# Changing a nanobody against a fasciclin domain-containing protein

The target was a fasciclin domain-containing protein from Dyella.

Target sequence: MITQVNNHKSHYTLVDLIDSSGPFTILRRALDIAGLSVMLSASGPYTLFAPNDRAFAKLPKGTVEHWLRAENRSDLLSVLKYHIFPGLASSADVGTMSHPKMLQGQATFITKEGDRIRIDGSNLIGVDMVSSNGVIHMIDTVMQPWHE

Starting nanobody, numbered sequentially along the chain: EVQLVESGGGLVQAGDSLRLSCTASGRTRSLAFTAWFRQAPGKEREFVSVINWGGGSTDYADSVRGRFSISADSAKNTVYLQMNSLKPEDTAVYYCAVSLFRILGSLRDYEYYFHWGQGTQVTVSS

This is the structural model for those sequences.
Amino acid sequence: MITQVNNHKSHYTLVDLIDSSGPFTILRRALDIAGLSVMLSASGPYTLFAPNDRAFAKLPKGTVEHWLRAENRSDLLSVLKYHIFPGLASSADVGTMSHPKMLQGQATFITKEGDRIRIDGSNLIGVDMVSSNGVIHMIDTVMQPWHE
Amino acid sequence: EVQLVESGGGLVQAGDSLRLSCTASGRTRSLAFTAWFRQAPGKEREFVSVINWGGGSTDYADSVRGRFSISADSAKNTVYLQMNSLKPEDTAVYYCAVSLFRILGSLRDYEYYFHWGQGTQVTVSS
Repeated sequence: MITQVNNHKSHYTLVDLIDSSGPFTILRRALDIAGLSVMLSASGPYTLFAPNDRAFAKLPKGTVEHWLRAENRSDLLSVLKYHIFPGLASSADVGTMSHPKMLQGQATFITKEGDRIRIDGSNLIGVDMVSSNGVIHMIDTVMQPWHE
Repeated sequence: EVQLVESGGGLVQAGDSLRLSCTASGRTRSLAFTAWFRQAPGKEREFVSVINWGGGSTDYADSVRGRFSISADSAKNTVYLQMNSLKPEDTAVYYCAVSLFRILGSLRDYEYYFHWGQGTQVTVSS
């Protein structure tokens, strides 16, 4: 049994931590609409590279609205899974990776220069928010799966 | 969950001092940074000061450097802002905020703080 450290009260999940602040409101809605909130509440471990609301605002006008329509649900799911690494990766772990395979199926590209860590060119700006079922790293742009 | 309660605000005269307190409760073992921000009527919320719980390092906005001092009492989960030589320009609602993330960007950017108090009014009359 691996639960000796966890014999206290309920632990906050990845979804609970996203909910506990104001800066992830678009991500939270997108996860619900895509049907990923259940997985992120009940399963794991996962590492979530979480764009904040400002990151979504950098997208071309109408992009989020496009993804939230029912006919575009598979695109939304693909984008969101591209932000989820299946496993625990602290910021130190991420700094040793080069091409981690995301839950969506494609690899992202990690670069590190001093303390600066980027995933697909997105900067990790807040790191190592640990939950009961994973880790959250905040990023400053929305990553998109590549084609072909 | 982290809850923050500010206290110590009030109406004072220019040149007076005040000490603000910010007491954290709940999930406080994860606190990395506590910052003070302020918002004057008709203005944007601006950075005042920050303290790092781990190393005790501090930073201040230029407008308050030398007059304000931030400190922490880890036993009480409380951060203090000592405000000396108050000016009418210091009139604002003062907010404390905490980050559970280790911030790799600017500690002065309010977007990296997820938990905020409700604010305490400081009014400095001439």

All structures and binding outcomes here were predicted by computer, and none was measured.

## Round 1: F101I, I103L, L104F and E111P

With F101I, I103L, L104F and E111P, all in the binder's CDR3 loop, the modelled interface deteriorated sharply. In the starting design, the ring of F101 lay against target F24, G126, V127, M129, I136, H137 and M138, a largely hydrophobic patch. Binder L104 contacted target L124, I125 and V127, while E111 formed a salt bridge with target R54.

The variant could not be placed reliably on the target. Losing the ring and the charge were plausible causes, but neither was tested alone here. The starting design remained the current lead.

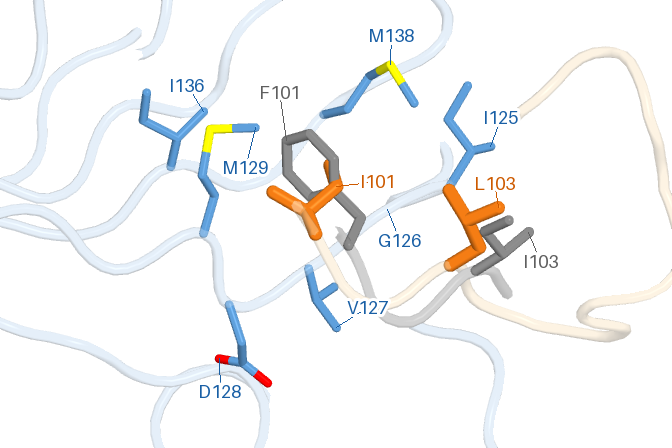
F101I and I103L near target I125 to M129, I136 and M138, with old side chains gray, new ones orange and target residues blue. Throughout, dashed lines are the polar contacts of just the one model drawn; the discussion ignores those that don't recur across predictions.

## Round 2: F101V, R102K, G105N and Y112F

F101V, R102K, G105N and Y112F made predicted binding much weaker and were dropped. Binder R102 had made a salt bridge with target D128 and a hydrogen bond to target S91. Lysine keeps the charge but lacks arginine's broad hydrogen-bonding group, and valine offers far less surface than phenylalanine. With no dependable model of the new complex, these explanations stayed tentative.

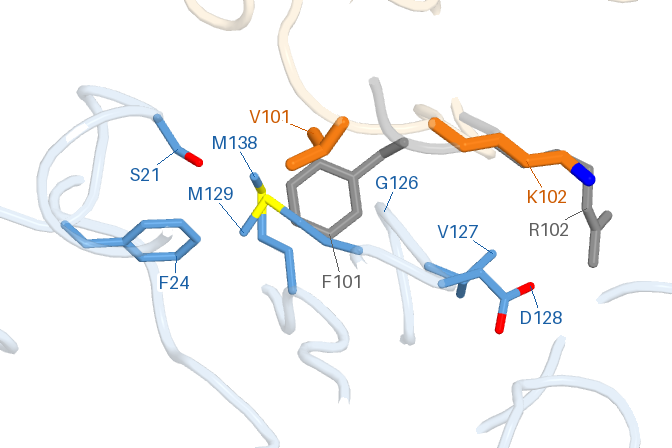
F101V and R102K with target S21, F24, G126 to M129 and M138.

## Round 3: R102P, G105S, Y112E and F114H

The combination of R102P, G105S, Y112E and F114H was computed to be unfavorable and was not kept. The backbone of binder R102 had hydrogen-bonded to that of target V127, a pairing that proline could disturb. Binder Y112 had rested on target I125, and F114 on target S21, P23 and M138, mostly nonpolar partners that may suit polar replacements poorly. The variant's own contacts could not be established.

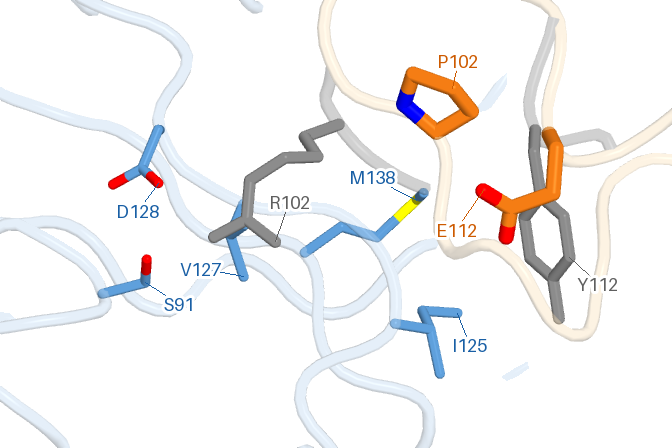
R102P and Y112E, laid onto the earlier design's pose, with target S91, I125, V127, D128 and M138.

## Round 4: N52R and I103R

N52R in CDR2 and I103R in CDR3 improved the modelled interface, giving a new lead. Binder I103 had only grazed target I125. R103 hydrogen-bonded to target S91, lay against target V127 and paired with its backbone.

Its neighbors adjusted. Binder R102 gave up its bond to target S91 and its packing on V127, and now touched D128 without a salt bridge, while binder G105 gained a backbone bond to target I125. Binder position 52 had no lasting contact before or after, so I103R was the likelier contributor, although the two were not separated.

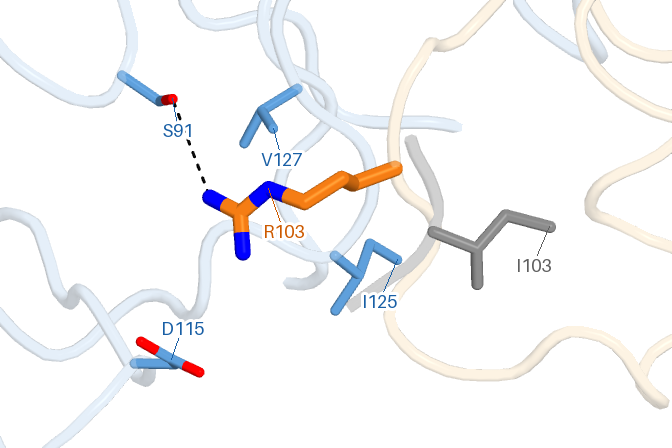
I103R with target S91, D115, I125 and V127.

## Round 5: G105S

G105S alone strengthened predicted binding and was carried forward. Serine preserved the backbone pairing with target I125, added another hydrogen bond to that backbone and packed against the residue. A small polar side chain apparently made use of space that glycine left empty. The same change had been part of the unfavorable set in round 3, a reminder that a group's outcome need not apply to each member.

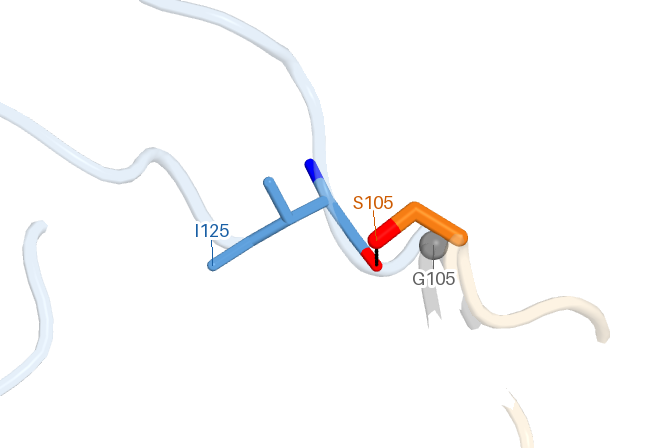
G105S beside target I125.

## Round 6: L107D

Predicted binding was weaker with L107D, so the current lead stood. Neither leucine nor aspartate at this CDR3 position kept in contact with the target, and the only addition was binder E1 touching target Y12. The contacts did not explain the loss.

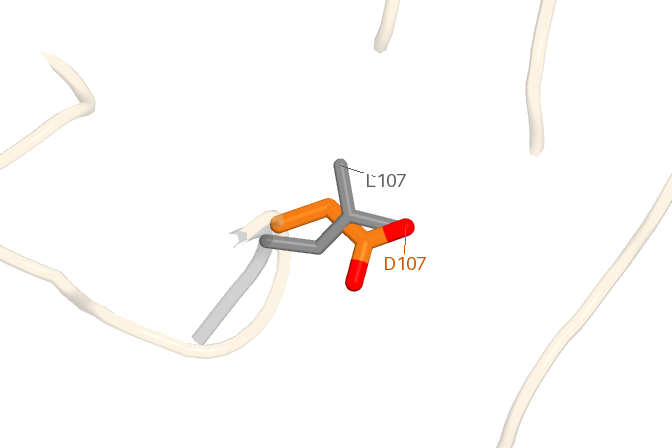
L107D, with no target residue near enough to be drawn.

## Round 7: L104Q, S105I, E111W and F114S

L104Q, S105I, E111W and F114S were together computed to be unfavorable and were set aside. The binder shifted on the target. Its W111 lay against target D53 and R54 but could not supply glutamate's salt bridge, and S114 only brushed the region around target G22 and P23 where the ring had sat. Binder I105 kept its backbone pairing with target I125 but lost serine's extra bond, while position 104 stayed peripheral. Any of these losses could have contributed.

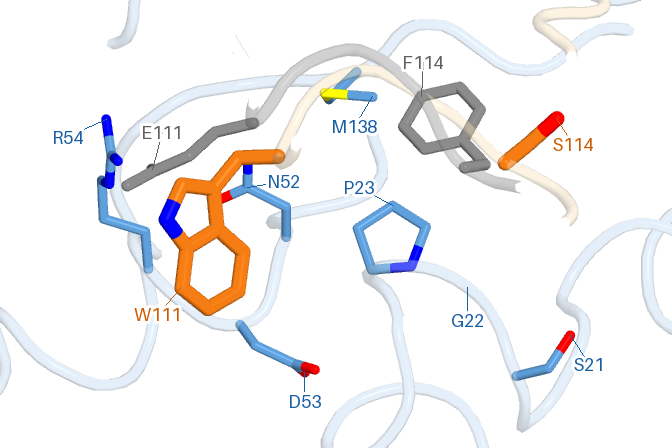
F114S and E111W with target S21 to P23, N52 to R54 and M138.

## Round 8: L100F, R102S, Y112L and F114Y

After L100F, R102S, Y112L and F114Y, the modelled interface improved, and this variant became the current lead. Three replacements preserved existing roles: F100 lay on target M129, S102 paired with the backbone of target V127, and L112 covered target I125. Binder Y114 contacted target G22, P23 and M138 and hydrogen-bonded to target N52.

Elsewhere, binder R103 exchanged its bond to target S91 for a salt bridge with target D115, S105 lost its extra hydrogen bond, and F101 ceased touching target H137. No single change could be credited, but arginine at 102 appeared dispensable.

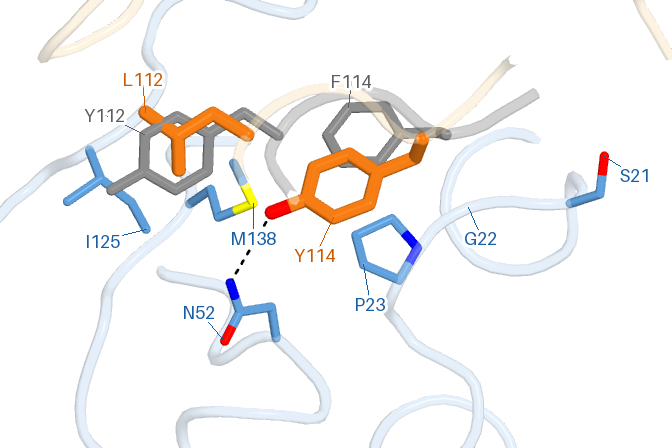
F114Y and Y112L with target S21 to P23, N52, I125 and M138.

## Round 9: R27Y, S30G, S102A and R103Y

R27Y, S30G, S102A and R103Y greatly weakened predicted binding and were discarded. Binder Y103 lay against target I125 and G126, without arginine's salt bridge to target D115 or its backbone pairing with V127. In CDR1, Y27 touched target Y12 and L17 but lost the hydrogen bond to target S20. Because binder A102 kept its backbone bond and position 30 remained out of contact, the two lost arginines were the likelier causes.

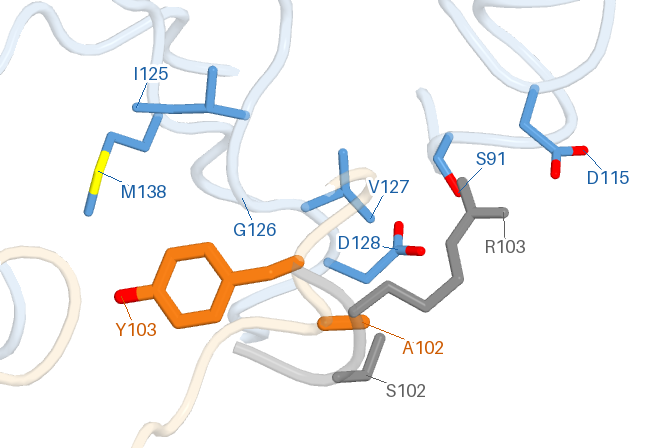
R103Y and S102A with target S91, D115, I125 to D128 and M138.

## Round 10: G54S, S106D, L107D and Y114F

G54S, S106D, L107D and Y114F were computed to be favorable, and all entered the current lead. Binder F114 still covered target G22, P23 and M138 without tyrosine's bond to target N52, suggesting that the ring mattered more than the hydroxyl. Binder S102 gained a bond to the backbone of target D128, while R103 lost its salt bridge.

Binder S54 merely skimmed target I2, and neither aspartate made a persistent contact, so the gain was only partly explained. L107D, unfavorable alone in round 6, was tolerated in this setting.

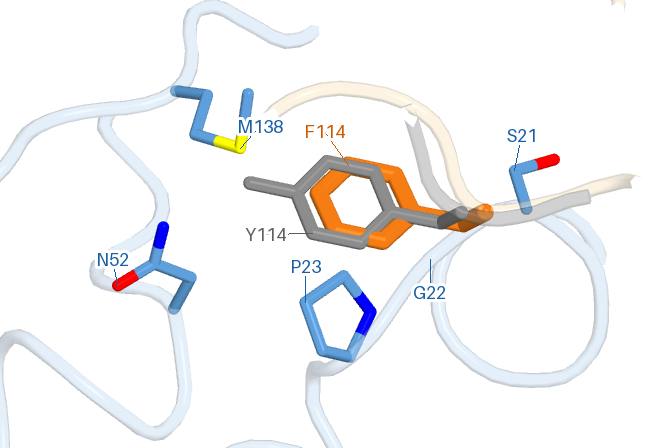
Y114F with target S21 to P23, N52 and M138.

## Round 11: S30L, S54L, L112Y and F114D

With S30L, S54L, L112Y and F114D, the modelled interface deteriorated, leaving the lead unchanged. Binder D114 made only glancing contact with target G22 and P23 and none with M138, and its neighbor H115 lost a bond to the backbone of target S21. New packing by L30 on target T3 and Y112 on target M138 did not compensate. A short, charged side chain was probably a poor substitute for a ring on this nonpolar surface.

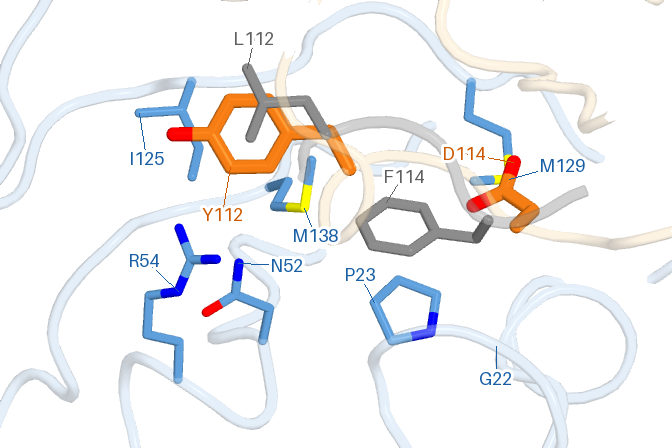
F114D and L112Y with target G22, P23, N52, R54, I125, M129 and M138.

## Round 12: T28V, F100Y, F101G and E111D

T28V, F100Y, F101G and E111D gave weaker predicted binding and were not retained. Glycine at 101 left the target's hydrophobic patch largely uncovered. The binder moved, and its R27 lost hydrogen bonds to target S20 and S21. Meanwhile Y100 still met target M129, D111 still bridged to target R54 and V28 stayed clear of the interface, making the missing ring the main suspect.

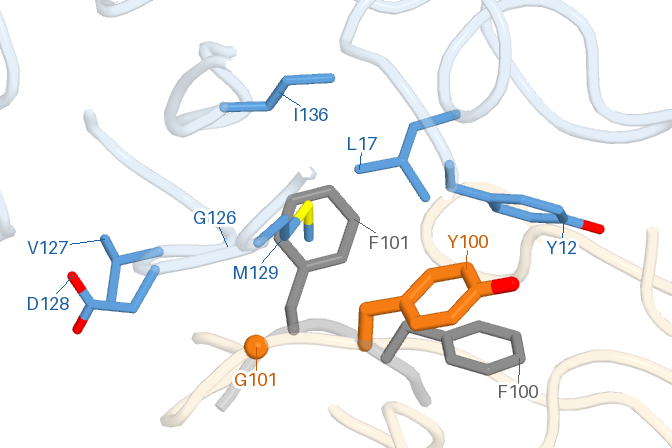
F101G and F100Y with target Y12, L17, G126 to M129 and I136.

## Round 13: T28L, A32K, R103H and F114Y

The set T28L, A32K, R103H and F114Y was computed to be strongly unfavorable, and the lead held. Binder H103 and Y114 reproduced their predecessors' contacts, so the visible differences lay in CDR1. There R27 traded its bonds to target S20 and S21 for a salt bridge with target D16, L28 made a backbone bond to target Y12, and R29 settled on target Y12 and L17. This rearrangement may have been costly, but the contacts did not clearly account for so large a loss.

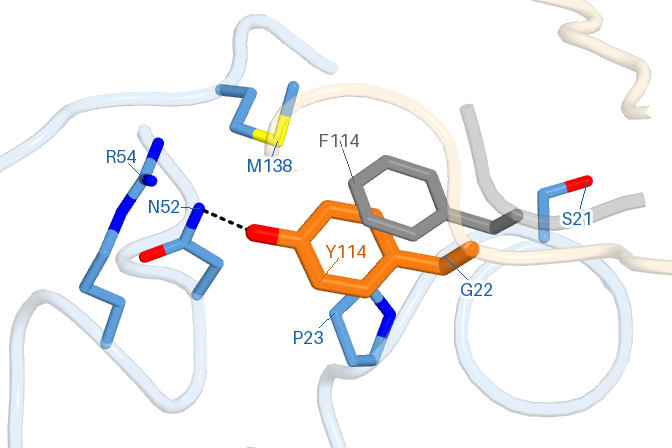
F114Y with target S21 to P23, N52, R54 and M138.

## Round 14: R108S

R108S weakened predicted binding and was dropped. Neither residue at this CDR3 position engaged the target consistently, although binder F114 lost its contact with target G22. An indirect effect on loop shape or charge was possible, but the contacts left the cause open.

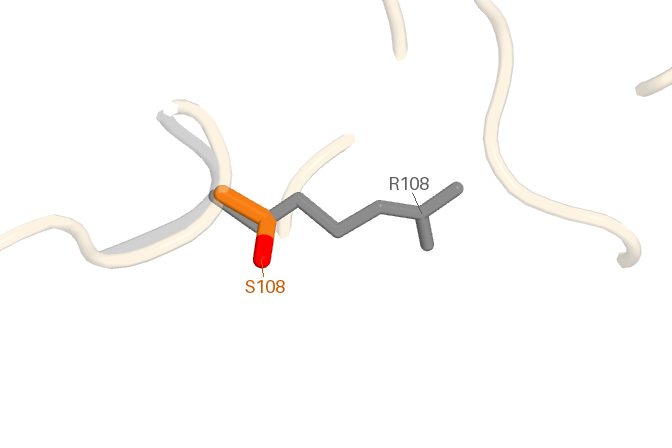
R108S, with no target residue close enough to appear.

## Round 15: F101N

F101N by itself made the modelled interface deteriorate severely, and phenylalanine was kept. The ring had contacted target F24, G126, V127, M129, I136 and M138, whereas the asparagine variant found no reliable placement. A small polar amide presumably could not replace a broad hydrophobic face. This isolated change agreed with the losses in sets that put isoleucine, valine or glycine here.

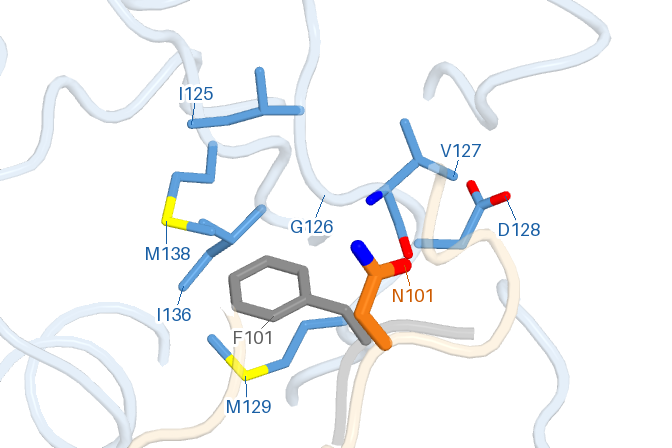
F101N, laid onto the earlier design's pose, with target I125 to M129, I136 and M138.

## Round 16: L112D

Predicted binding became far weaker with L112D, which was rejected. Leucine had rested against target I125, but aspartate abandoned that contact and only approached target R54, forming no salt bridge. Binder H115 also lost its bond to the backbone of target S21. Position 112 therefore seemed to need nonpolar bulk, which both leucine and tyrosine had provided.

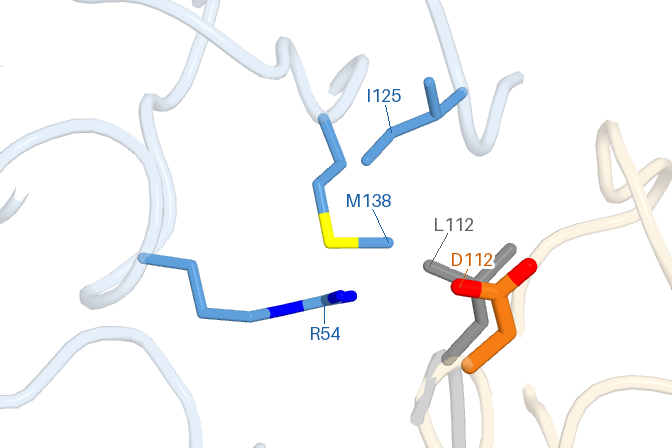
L112D with target R54, I125 and M138.

## Round 17: H115W

H115W, at the end of CDR3, was computed to be highly unfavorable and was not adopted. Histidine had both touched target S21 and hydrogen-bonded to its backbone. Tryptophan lay on target S20 instead, and the binder shifted, losing the bonds from R27 to target S20 and S21 and the contact of F114 with target M138. Gains elsewhere, including a salt bridge from binder D109 to target R54, did not offset this. The larger ring probably did not fit histidine's place.

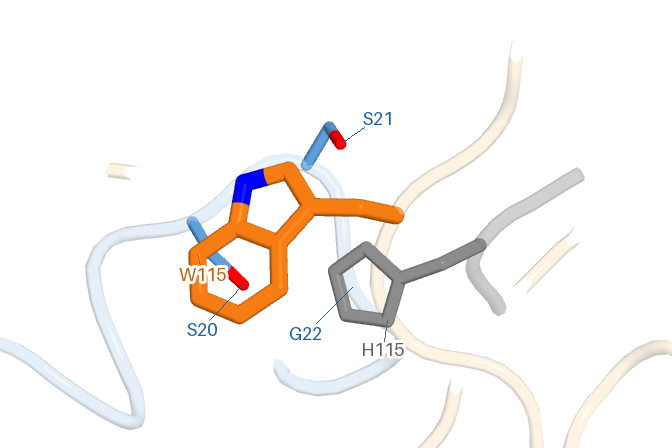
H115W with target S20, S21 and G22.

## Round 18: R29M, L31R, F101G and S105N

R29M, L31R, F101G and S105N left predicted binding much weaker, and the lead was unchanged. As in round 12, G101 scarcely reached the target, the binder moved, and R27 lost its bonds to target S20 and S21. Binder N105 added a hydrogen bond to the backbone of target L124, while positions 29 and 31 stayed out of contact. The vacated hydrophobic patch was again the most plausible cause.

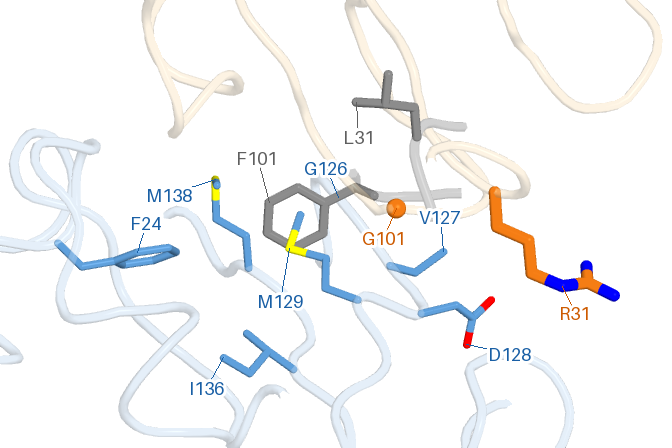
F101G and L31R with target F24, G126 to M129, I136 and M138.

## The resulting design and what the target wanted

The best design was the lead from round 10, with far stronger predicted binding than the start and a confidently modelled interface. It carried N52R, G54S, L100F, R102S, I103R, G105S, S106D, L107D and Y112L.

Final sequence: EVQLVESGGGLVQAGDSLRLSCTASGRTRSLAFTAWFRQAPGKEREFVSVIRWSGGSTDYADSVRGRFSISADSAKNTVYLQMNSLKPEDTAVYYCAVSFFSRLSDDRDYELYFHWGQGTQVTVSS

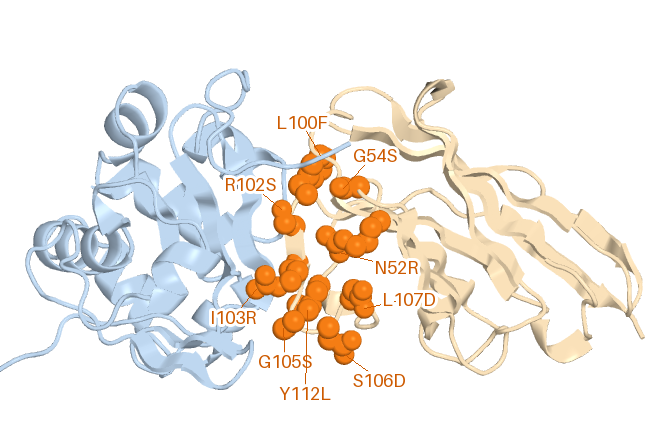
The whole final complex, with the target pale blue, the binder pale orange and side chains that differ from the start as orange spheres.

The predictions favored a CDR3 that covered the target's nonpolar surface. This meant phenylalanine at 101 on the patch around target F24, V127, M129, I136 and M138, supported by hydrophobic residues at 100 on target M129 and at 112 on target I125. They also favored phenylalanine or tyrosine at 114 over target G22, P23 and M138.

Polar contacts completed the preferred arrangement. Binder 102, 103 and 105 paired with the backbone of target V127 and I125, with serine sufficient at 102, arginine favored at 103 and serine better than glycine at 105. Binder R27 and H115 held the target's S20 and S21 region, and an acidic residue at 111 met target R54. The evidence was most direct for 101, 105, 112 and 115, which were changed singly.

The predictions argued against small or polar residues at 101, acidic ones at 112 or 114, and tryptophan at 115. New contacts elsewhere generally failed to make up for disturbing those positions.